# An antibody against a RelE/ParE family toxin

Let's begin with the surface our antibody Fv covers. The target is a type II toxin-antitoxin system RelE/ParE family toxin, and the patch takes in its N-terminus, the end of a helix, the loop that follows and a nearby strand. Charged and hydrophobic side chains sit close together here.

The target sequence: MSFEVIALRPFQRDLKRLLKKYPSLKKDVATLGAVLERDPFIGKSLGKDCYKVRLSITSKGRGKSGGGRVITHVHVAGDTVHLLALYDKAERDTLSDKELEQLLSWIPA

The starting antibody: VH: QVQLQQWGAGLLKPSETLSLTCAVYGGSISGKINSWIRQPPGKGLEWIGEIQRDLSILYNPSLKSRVTMSVDTSKNQFSLKVSSVTAADTAVYFCARIESARTGTMVWGKGTTVTVSS VL: QSVLTQPPSASGTPGQRVSISCSGSSSNIGDNNVWWYQQLPGTAPKLLIFLNNQRPSGVPDRFSGSKSGTSASLAISGLRSEDEADYYCAAGDLNLGAWVFGTGTKVTVL

Modelled complex:
Amino acid sequence: MSFEVIALRPFQRDLKRLLKKYPSLKKDVATLGAVLERDPFIGKSLGKDCYKVRLSITSKGRGKSGGGRVITHVHVAGDTVHLLALYDKAERDTLSDKELEQLLSWIPA
Amino acid sequence: QVQLQQWGAGLLKPSETLSLTCAVYGGSISGKINSWIRQPPGKGLEWIGEIQRDLSILYNPSLKSRVTMSVDTSKNQFSLKVSSVTAADTAVYFCARIESARTGTMVWGKGTTVTVSS
Amino acid sequence: QSVLTQPPSASGTPGQRVSISCSGSSSNIGDNNVWWYQQLPGTAPKLLIFLNNQRPSGVPDRFSGSKSGTSASLAISGLRSEDEADYYCAAGDLNLGAWVFGTGTKVTVL
């Protein structure tokens, strides 16, 4: 059973904001989505079934220091990966526990 | 239990178009990942491309200019075409399907041997 | 060419341990989980290891996998004649948005 990848509203807001800087992001996110459908458990575990996944932002240029981050949540029982947040690594390195808890409230019951 | 059945012409001349079809039984093409993989004689596996769960298609960049994949949802079949074949396209061609990404459960067709005469 | 590199062959006698390496890059093995396939002669591949080190139901525990950095390894302990096969690693690649296979290793049981 493959996983469905669903962009939640906080992620959609982040994407809309960052598209103004990085026009490639729709394609870059679609590329990540294809990998996640096949392997939803990629990235660094943050606990609470959440992962921090590296995202290459093609329009930002070379190097890992210039890349993006996506926060995911894997709902195994529903075979679903939720995209919770998207940020430029230059803006921040990770989320606080409180920020992660707030994002988790967007996941449907 | 999901099963794959594949067919197509196995002997081609250079410049012809290879056409293969894979039928899915016991499940729908949509909602899963279905793919084509080939293996030249005595060589390793090469991923050709896949039909995503939303029916969009992703191709191996090195093959993209000559390869077309398609879906017929009414027949629950997906197909592969390789244009302008050469001897380098001689291989066993497999269709495959990922049933579960969590457990890595896959279903494979039995393979179709394709020979391109010189 | 985004390919995972494996030795072309490995061999051992019954009862020995054989290890197969798989080298990649940060966009594939570094950031993604590794899968291993066994292909017996004349058959389609069979999943042997998923998520770096997990075994599907029915795969004996003498097969094990590991990953470190941009490299992965499959180990076969207690080698048996039925283990004579081709073995392939595979991973997703975040730059390609695609699945990439290793070059394959033929295991011979002496």
């Amino acid at each position: 059973m493959s996983f469905e990848v669903i962009a939640l509203r906080p992620f959609q807001r982040d994407l809309k904001r960052l598209l103004k800087k990085y026009p490639s992001l729709k394609k870059d996110v679609a590329t990540l989505g294809a990998v996640l459908e096949r392997d939803p458990f990629i990235g660094k575990s943050l606990g609470k079934d959440c992962y921090k996944v590296r995202l290459s932002i093609t329009s930002k240029g070379r190097g890992k220091s210039g890349g993006g981050r996506v926060i995911t949540h894997v709902h195994v029982a529903g075979d679903t990966v939720h995209l919770l947040a998207l940020y430029d690594k230059a803006e921040r390195d990770t989320l606080s526990d409180k920020e992660l808890e707030q994002l988790l409230s967007w996941i449907p019951a | 239990q999901v099963q794959l059945q594949q067919w197509g012409a196995g002997l081609l001349k250079p410049s012809e178009t290879l056409s293969l079809t894979c039928a899915v039984y016991g499940g729908s093409i949509s909602g899963k990942i279905n793919s084509w993989i080939r293996q030249p004689p005595g060589k390793g596996l090469e991923w050709i491309g896949e039909i995503q769960r939303d029916l969009s298609i992703l191709y191996n960049p090195s093959l993209k200019s000559r390869v077309t994949m398609s879906v017929d949802t009414s027949k629950n079949q997906f197909s592969l075409k390789v244009s302008s074949v050469t001897a380098a396209d001689t291989a066993v061609y497999f269709c495959a399907r990922i049933e579960s990404a969590r457990t890595g459960t896959m279903v494979w067709g039995k393979g179709t041997t394709v020979t391109v005469s010189s | 060419q985004s390919v995972l590199t494996q030795p072309p062959s490995a061999s051992g006698t019954p009862g020995q341990r054989v290890s197969i390496s798989c080298s990649g890059s940060s966009s594939n093995i570094g950031d993604n989980n590794v899968w291993w396939y066994q292909q017996l002669p004349g058959t389609a591949p069979k999943l042997l290891i998923f998520l770096n080190n997990q075994r599907p139901s029915g795969v004996p525990d003498r097969f094990s996998g590991s990953k470190s950095g941009t490299s992965a390894s499959l180990a076969i302990s207690g080698l048996r004649s039925e283990d004579e096969a081709d073995y392939y690693c595979a991973a997703g690649d975040l730059n390609l948005g695609a699945w990439v296979f290793g070059t394959g290793t033929k295991v011979t049981v002496l």

Effects on binding are judged by computer, so every structure and outcome here is predicted rather than measured. Residues are numbered sequentially along each chain, without an antibody numbering scheme. Each trial modifies the best design so far, the incumbent, and is compared with it.

## Around the target's Arg38, Asp39 and Phe41

Trial 1 is heavy-chain E50Y, in CDR-H2, and predicted affinity decreases. The glutamate forms a salt bridge with target Arg38, whereas the tyrosine variant cannot be placed reliably on the toxin. The ring may be too bulky for this spot.

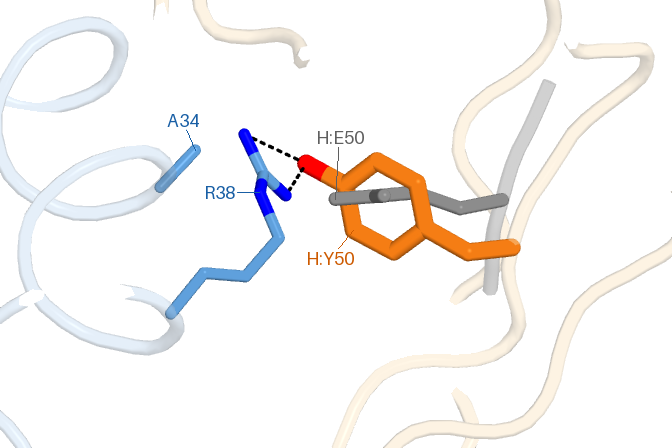
Heavy-chain E50Y, with the old side chain in gray, the new one in orange, and target Ala34 and Arg38 in blue. Only one of the repeated predictions is pictured each time, with dashes for its possible hydrogen bonds; the discussion ignores those that don't recur across predictions.

Trial 2 pairs heavy-chain S100D + light-chain N33I, and predicted affinity is lower. In the incumbent, the CDR-H3 serine rests against target Met1, and the CDR-L1 asparagine hydrogen-bonds to target Asp39. An isoleucine side chain cannot hydrogen-bond, but with two changes and no dependable structure, we can't assign blame.

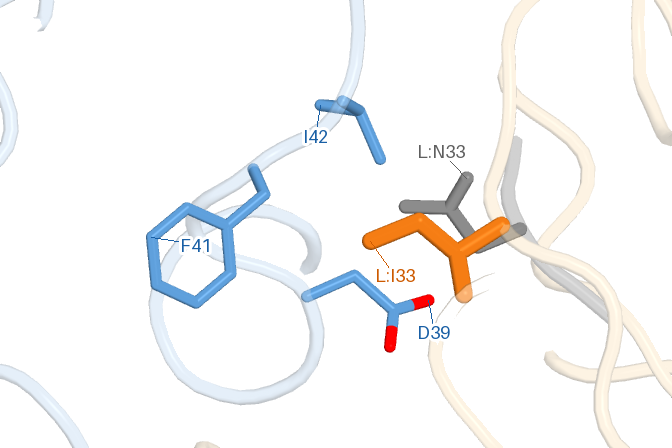
Light-chain N33I beside target Asp39, Phe41 and Ile42.

With light-chain L51Y in CDR-L2, trial 3 leaves predicted affinity about the same. Leucine lies against target Phe41, and tyrosine reaches Asp39 and Pro40 as well. The broader contact brings no clear benefit, so the starting design stays.

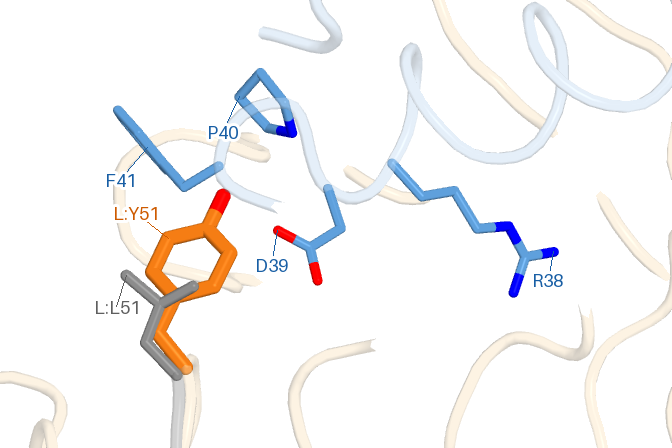
Light-chain L51Y with target Arg38, Asp39, Pro40 and Phe41.

Trial 4 tries light-chain L51R, and predicted affinity increases sharply. Arginine still lies against target Phe41. Nearby, light-chain Trp35 gains contact with target Asp39, while light-chain Asn33 loses its backbone hydrogen bond to that residue and light-chain Asn32 eases off target Ile42. Perhaps arginine's long stem covers the ring while its charge complements Asp39, although no salt bridge appears. This becomes the incumbent.

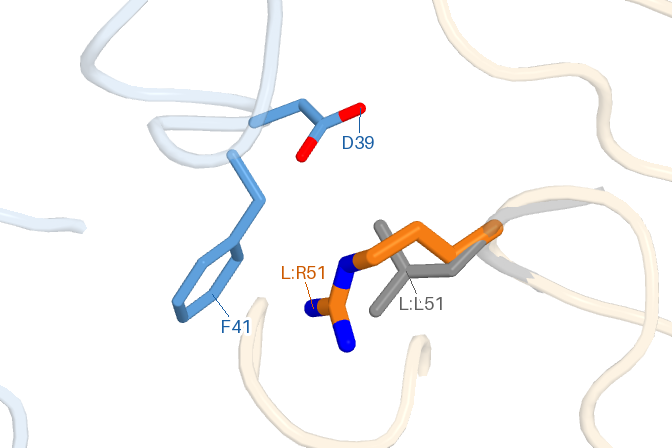
Light-chain L51R near target Asp39 and Phe41.

In trial 5, light-chain D31S+W99V, predicted affinity is much lower. The CDR-L1 aspartate makes a salt bridge with target Arg54, which serine only grazes. In CDR-L3, valine keeps tryptophan's contact with target Arg38. The antibody also shifts, shedding contacts with target Phe3, Arg38 and Phe41 elsewhere. The missing charge pair is a plausible cause, but this trial doesn't isolate it.

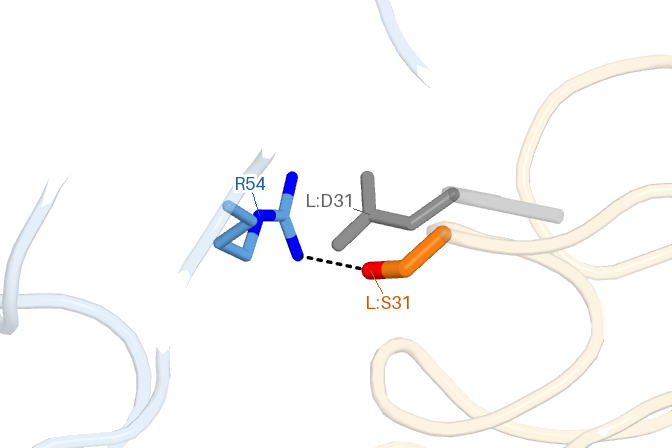
Light-chain D31S beside target Arg54.

## The heavy chain at the N-terminus and helix

Trial 6 makes heavy-chain A101W in CDR-H3, and predicted affinity decreases steeply. Alanine sits against target Phe3, and with tryptophan no trustworthy arrangement emerges. The likely reading is that a large double ring won't fit where a methyl group does.

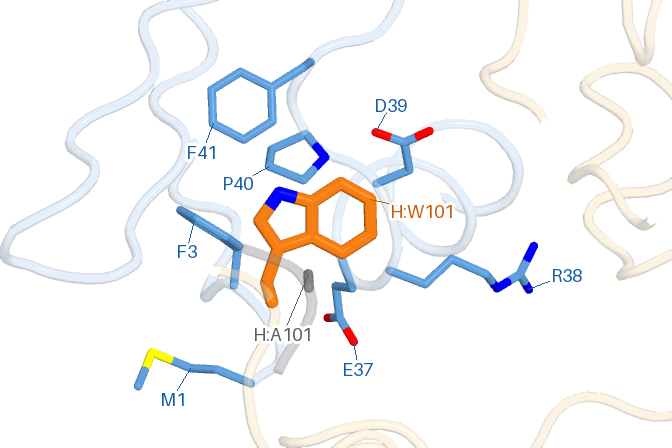
Heavy-chain A101W among target Met1, Phe3 and the stretch from Glu37 to Phe41.

Trial 7 is heavy-chain E50G, and predicted affinity is essentially unchanged. Glycine gives up the salt bridge to target Arg38 and makes no lasting contact of its own. Think back to trial 1: since the charge is dispensable here, tyrosine's problem is probably its size. The incumbent keeps its glutamate.

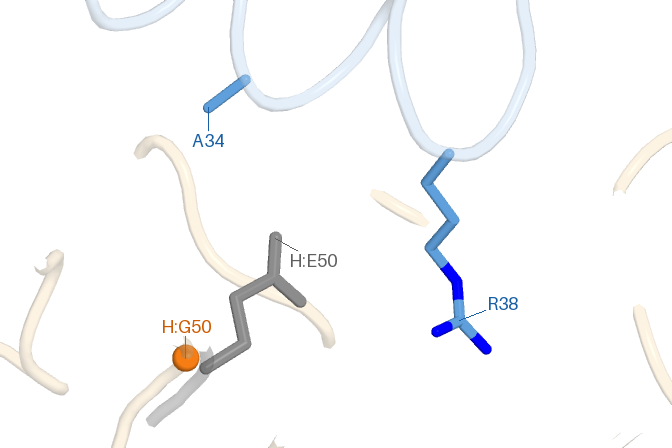
Heavy-chain E50G near target Ala34 and Arg38.

For trial 8, heavy-chain R53F + light-chain R51Y, predicted affinity is far lower. The CDR-H2 arginine spans target Ser2, Phe3, Glu4 and Glu37, with hydrogen bonds to Ser2 and Glu37, and the light-chain arginine covers target Phe41. The variant's placement is uncertain. Trials 3 and 4 suggest that the light-chain change is costly by itself, so we can't say what the phenylalanine contributes.

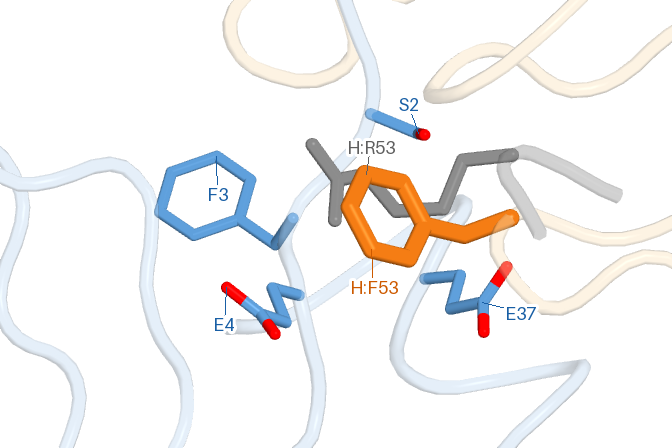
Heavy-chain R53F with target Ser2, Phe3, Glu4 and Glu37.

Trial 9 brings heavy-chain K32Y to CDR-H1, and predicted affinity increases. Both side chains contact target Met1, but an aromatic face may suit methionine better than a flexible, charged lysine does. Next door, heavy-chain Gly31 gains a backbone-to-backbone hydrogen bond with target Ser2. We carry the tyrosine forward.

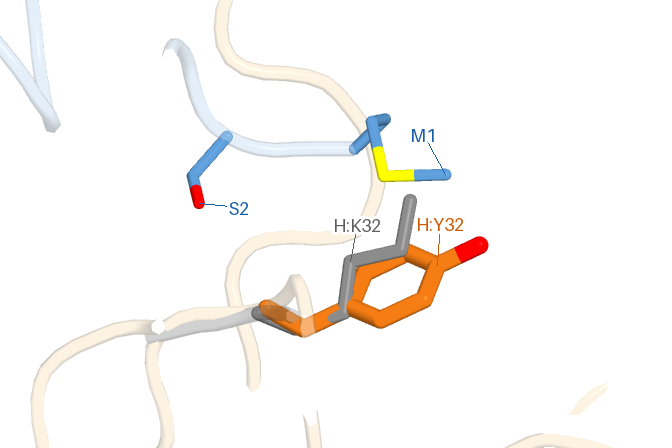
Heavy-chain K32Y beside target Met1 and Ser2.

## Along the helix and toward the target's Arg54

Trial 10 combines light-chain N32T+W99V, and predicted affinity is higher. In CDR-L1, asparagine only brushes target Val35 and Ile42, whereas threonine settles against Ile42, plausibly helped by its methyl group. Valine preserves the contact with target Arg38.

Polar contacts appear too: heavy-chain Arg53 forms a salt bridge with target Glu4, light-chain Trp35 hydrogen-bonds to target Asp39, and the backbone of light-chain Gly97 bonds to target Arg38. Some CDR-H1 contacts with target Ser2 and Arg38 are lost. Both changes enter the incumbent, and neither can take sole credit. Because trial 5 shares the valine, suspicion there falls more heavily on light-chain D31S.

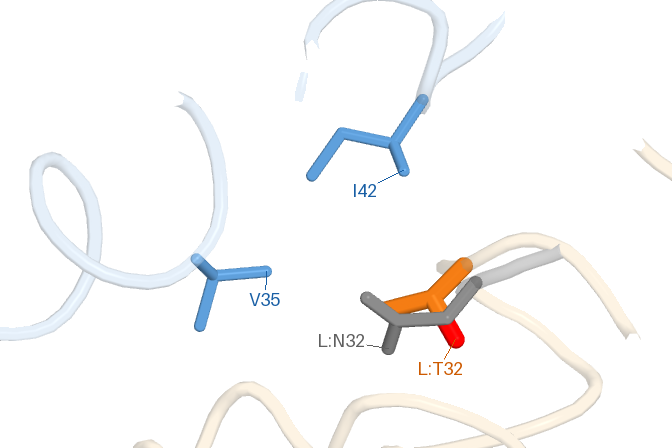
Light-chain N32T near target Val35 and Ile42.

In trial 11, light-chain N95I in CDR-L3, predicted affinity holds about level. Asparagine's hydrogen bond to target Ser56 gives way to packing against Ser56 and Lys64, and light-chain Gly97 loses its bond to target Arg38. Gains and losses may cancel, and we keep the asparagine.

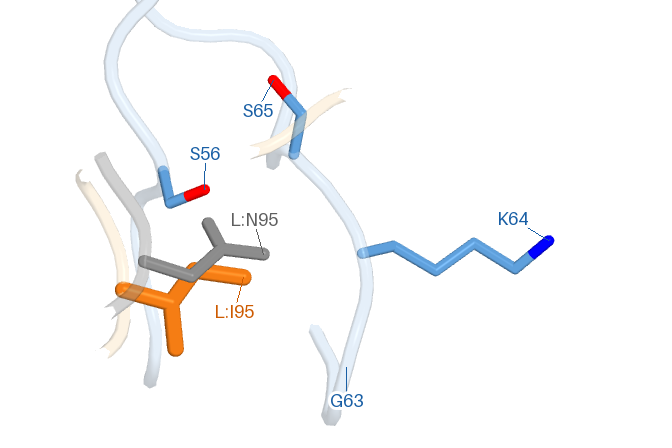
Light-chain N95I with target Ser56, Gly63, Lys64 and Ser65.

Trial 12, heavy-chain L58V in CDR-H2, makes little difference to predicted affinity. Leucine skims target Ala34 and Arg38, and valine skims only Ala34, so little seems to be at stake. Target Glu37 gains contact with heavy-chain Gln52 but also has the like charge of heavy-chain Asp54 close by. The incumbent stands.

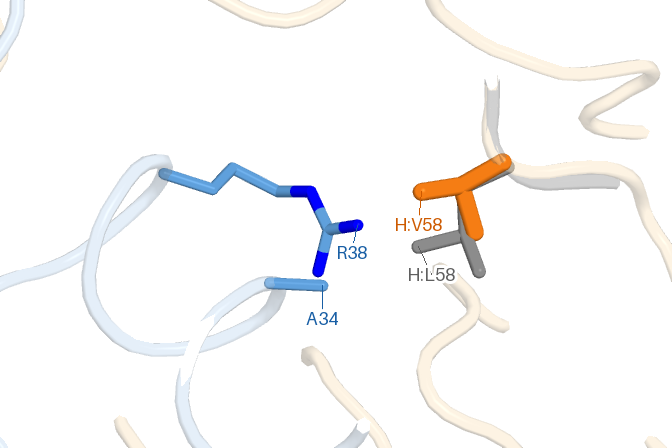
Heavy-chain L58V beside target Ala34 and Arg38.

Trial 13 introduces light-chain L94Q in CDR-L3, and predicted affinity is similar. Leucine contacts target Val35, while glutamine meets target Leu32 and hydrogen-bonds to the backbone of Arg54. Meanwhile, light-chain Thr32 and Gly97 lose their respective contacts with target Ile42 and Arg38. It looks like an even trade, and leucine stays.

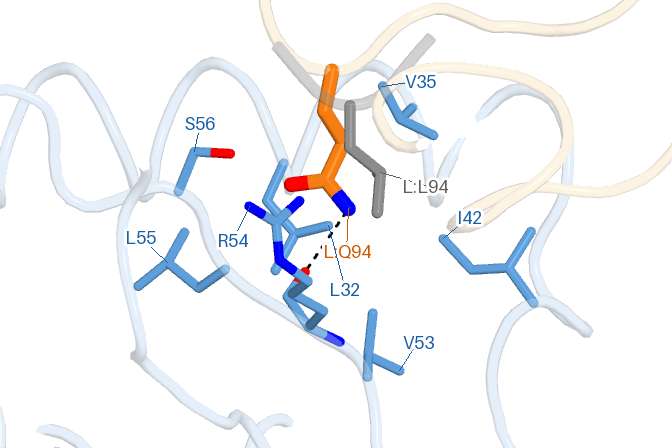
Light-chain L94Q among target Leu32, Val35, Ile42 and Arg54.

## The flanks of the site, at the target's Ser2 and Arg54

With heavy-chain G31S in CDR-H1, trial 14 shows no clear change in predicted affinity. Both residues use their backbone to hydrogen-bond to target Ser2, which may be why a small side chain matters little. Heavy-chain packing on target Ser2 and Arg38 grows, while light-chain Trp35 loses its bond to target Asp39. We retain glycine.

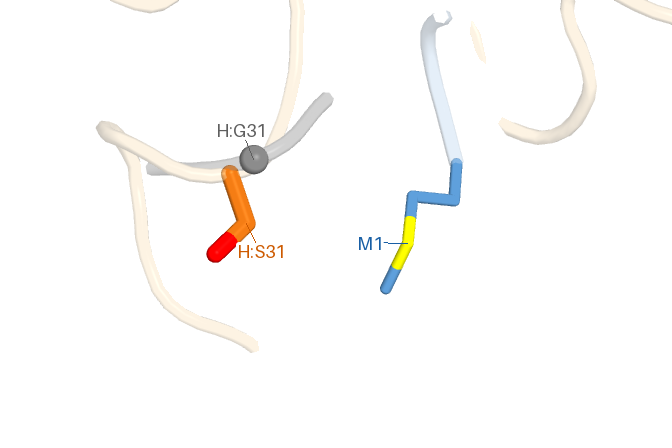
Heavy-chain G31S near target Met1.

Trial 15 is light-chain L94Y, and predicted affinity decreases greatly. Tyrosine leaves leucine's partner, target Val35, for Arg54 and Ser56, and heavy-chain Arg53 loses its packing on target Ser2. Glutamine also leaves Val35 without a clear penalty, so that loss alone is no explanation. The rigid ring may fit poorly while lacking glutamine's compensating hydrogen bond.

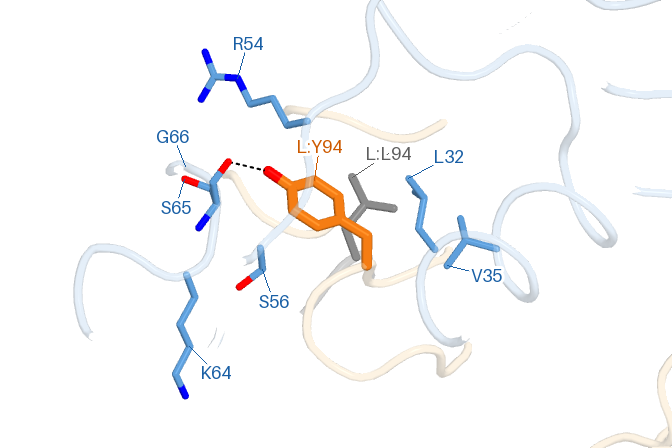
Light-chain L94Y with target Leu32, Val35, Arg54, Ser56 and Lys64.

In trial 16, light-chain D31Y, predicted affinity is lower. Tyrosine still lies against target Arg54, but a hydrogen bond replaces the salt bridge. Contacts around target Ser2 rearrange, and light-chain Trp35 loses its bond to target Asp39. Together with trial 5, this suggests that Arg54 prefers a negatively charged partner.

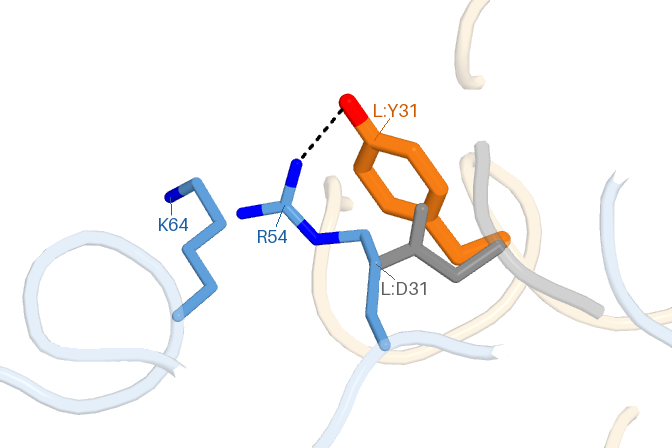
Light-chain D31Y beside target Arg54 and Lys64.

## The interface as a whole

The best design is the incumbent from trial 10, carrying heavy-chain K32Y and light-chain N32T+L51R+W99V. Its predicted affinity is much higher than the starting antibody's, and its interface is modelled with confidence.

Its sequence: VH: QVQLQQWGAGLLKPSETLSLTCAVYGGSISGYINSWIRQPPGKGLEWIGEIQRDLSILYNPSLKSRVTMSVDTSKNQFSLKVSSVTAADTAVYFCARIESARTGTMVWGKGTTVTVSS VL: QSVLTQPPSASGTPGQRVSISCSGSSSNIGDTNVWWYQQLPGTAPKLLIFRNNQRPSGVPDRFSGSKSGTSASLAISGLRSEDEADYYCAAGDLNLGAVVFGTGTKVTVL

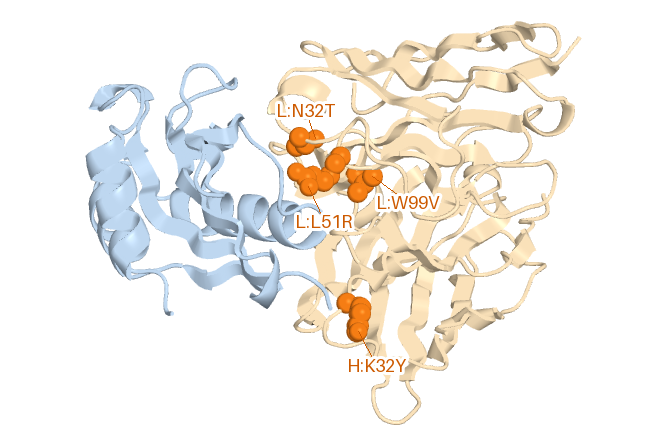
The final complex, with the target in pale blue, the antibody in pale orange, and side chains that differ from the start as orange spheres.

So what does this toxin want from a binder? At the central loop, the predictions favor light-chain Arg51 on target Phe41, the largest single gain, with light-chain Asn33 and Trp35 hydrogen-bonding to target Asp39. They also favor compact light-chain Thr32 and Val99, taken as a pair, against target Ile42 and Arg38.

On the flanks, they favor aromatic heavy-chain Tyr32 on target Met1 and acidic light-chain Asp31 opposite target Arg54. Heavy-chain Arg53 pairs with target Glu4, although its contribution is never tested alone.

The predictions argue against large rings at heavy-chain positions 50 and 101 and light-chain position 94, and against removing the charge that faces target Arg54. Extra contact alone does not reliably raise predicted affinity, so choose each side chain for the space and charge around it.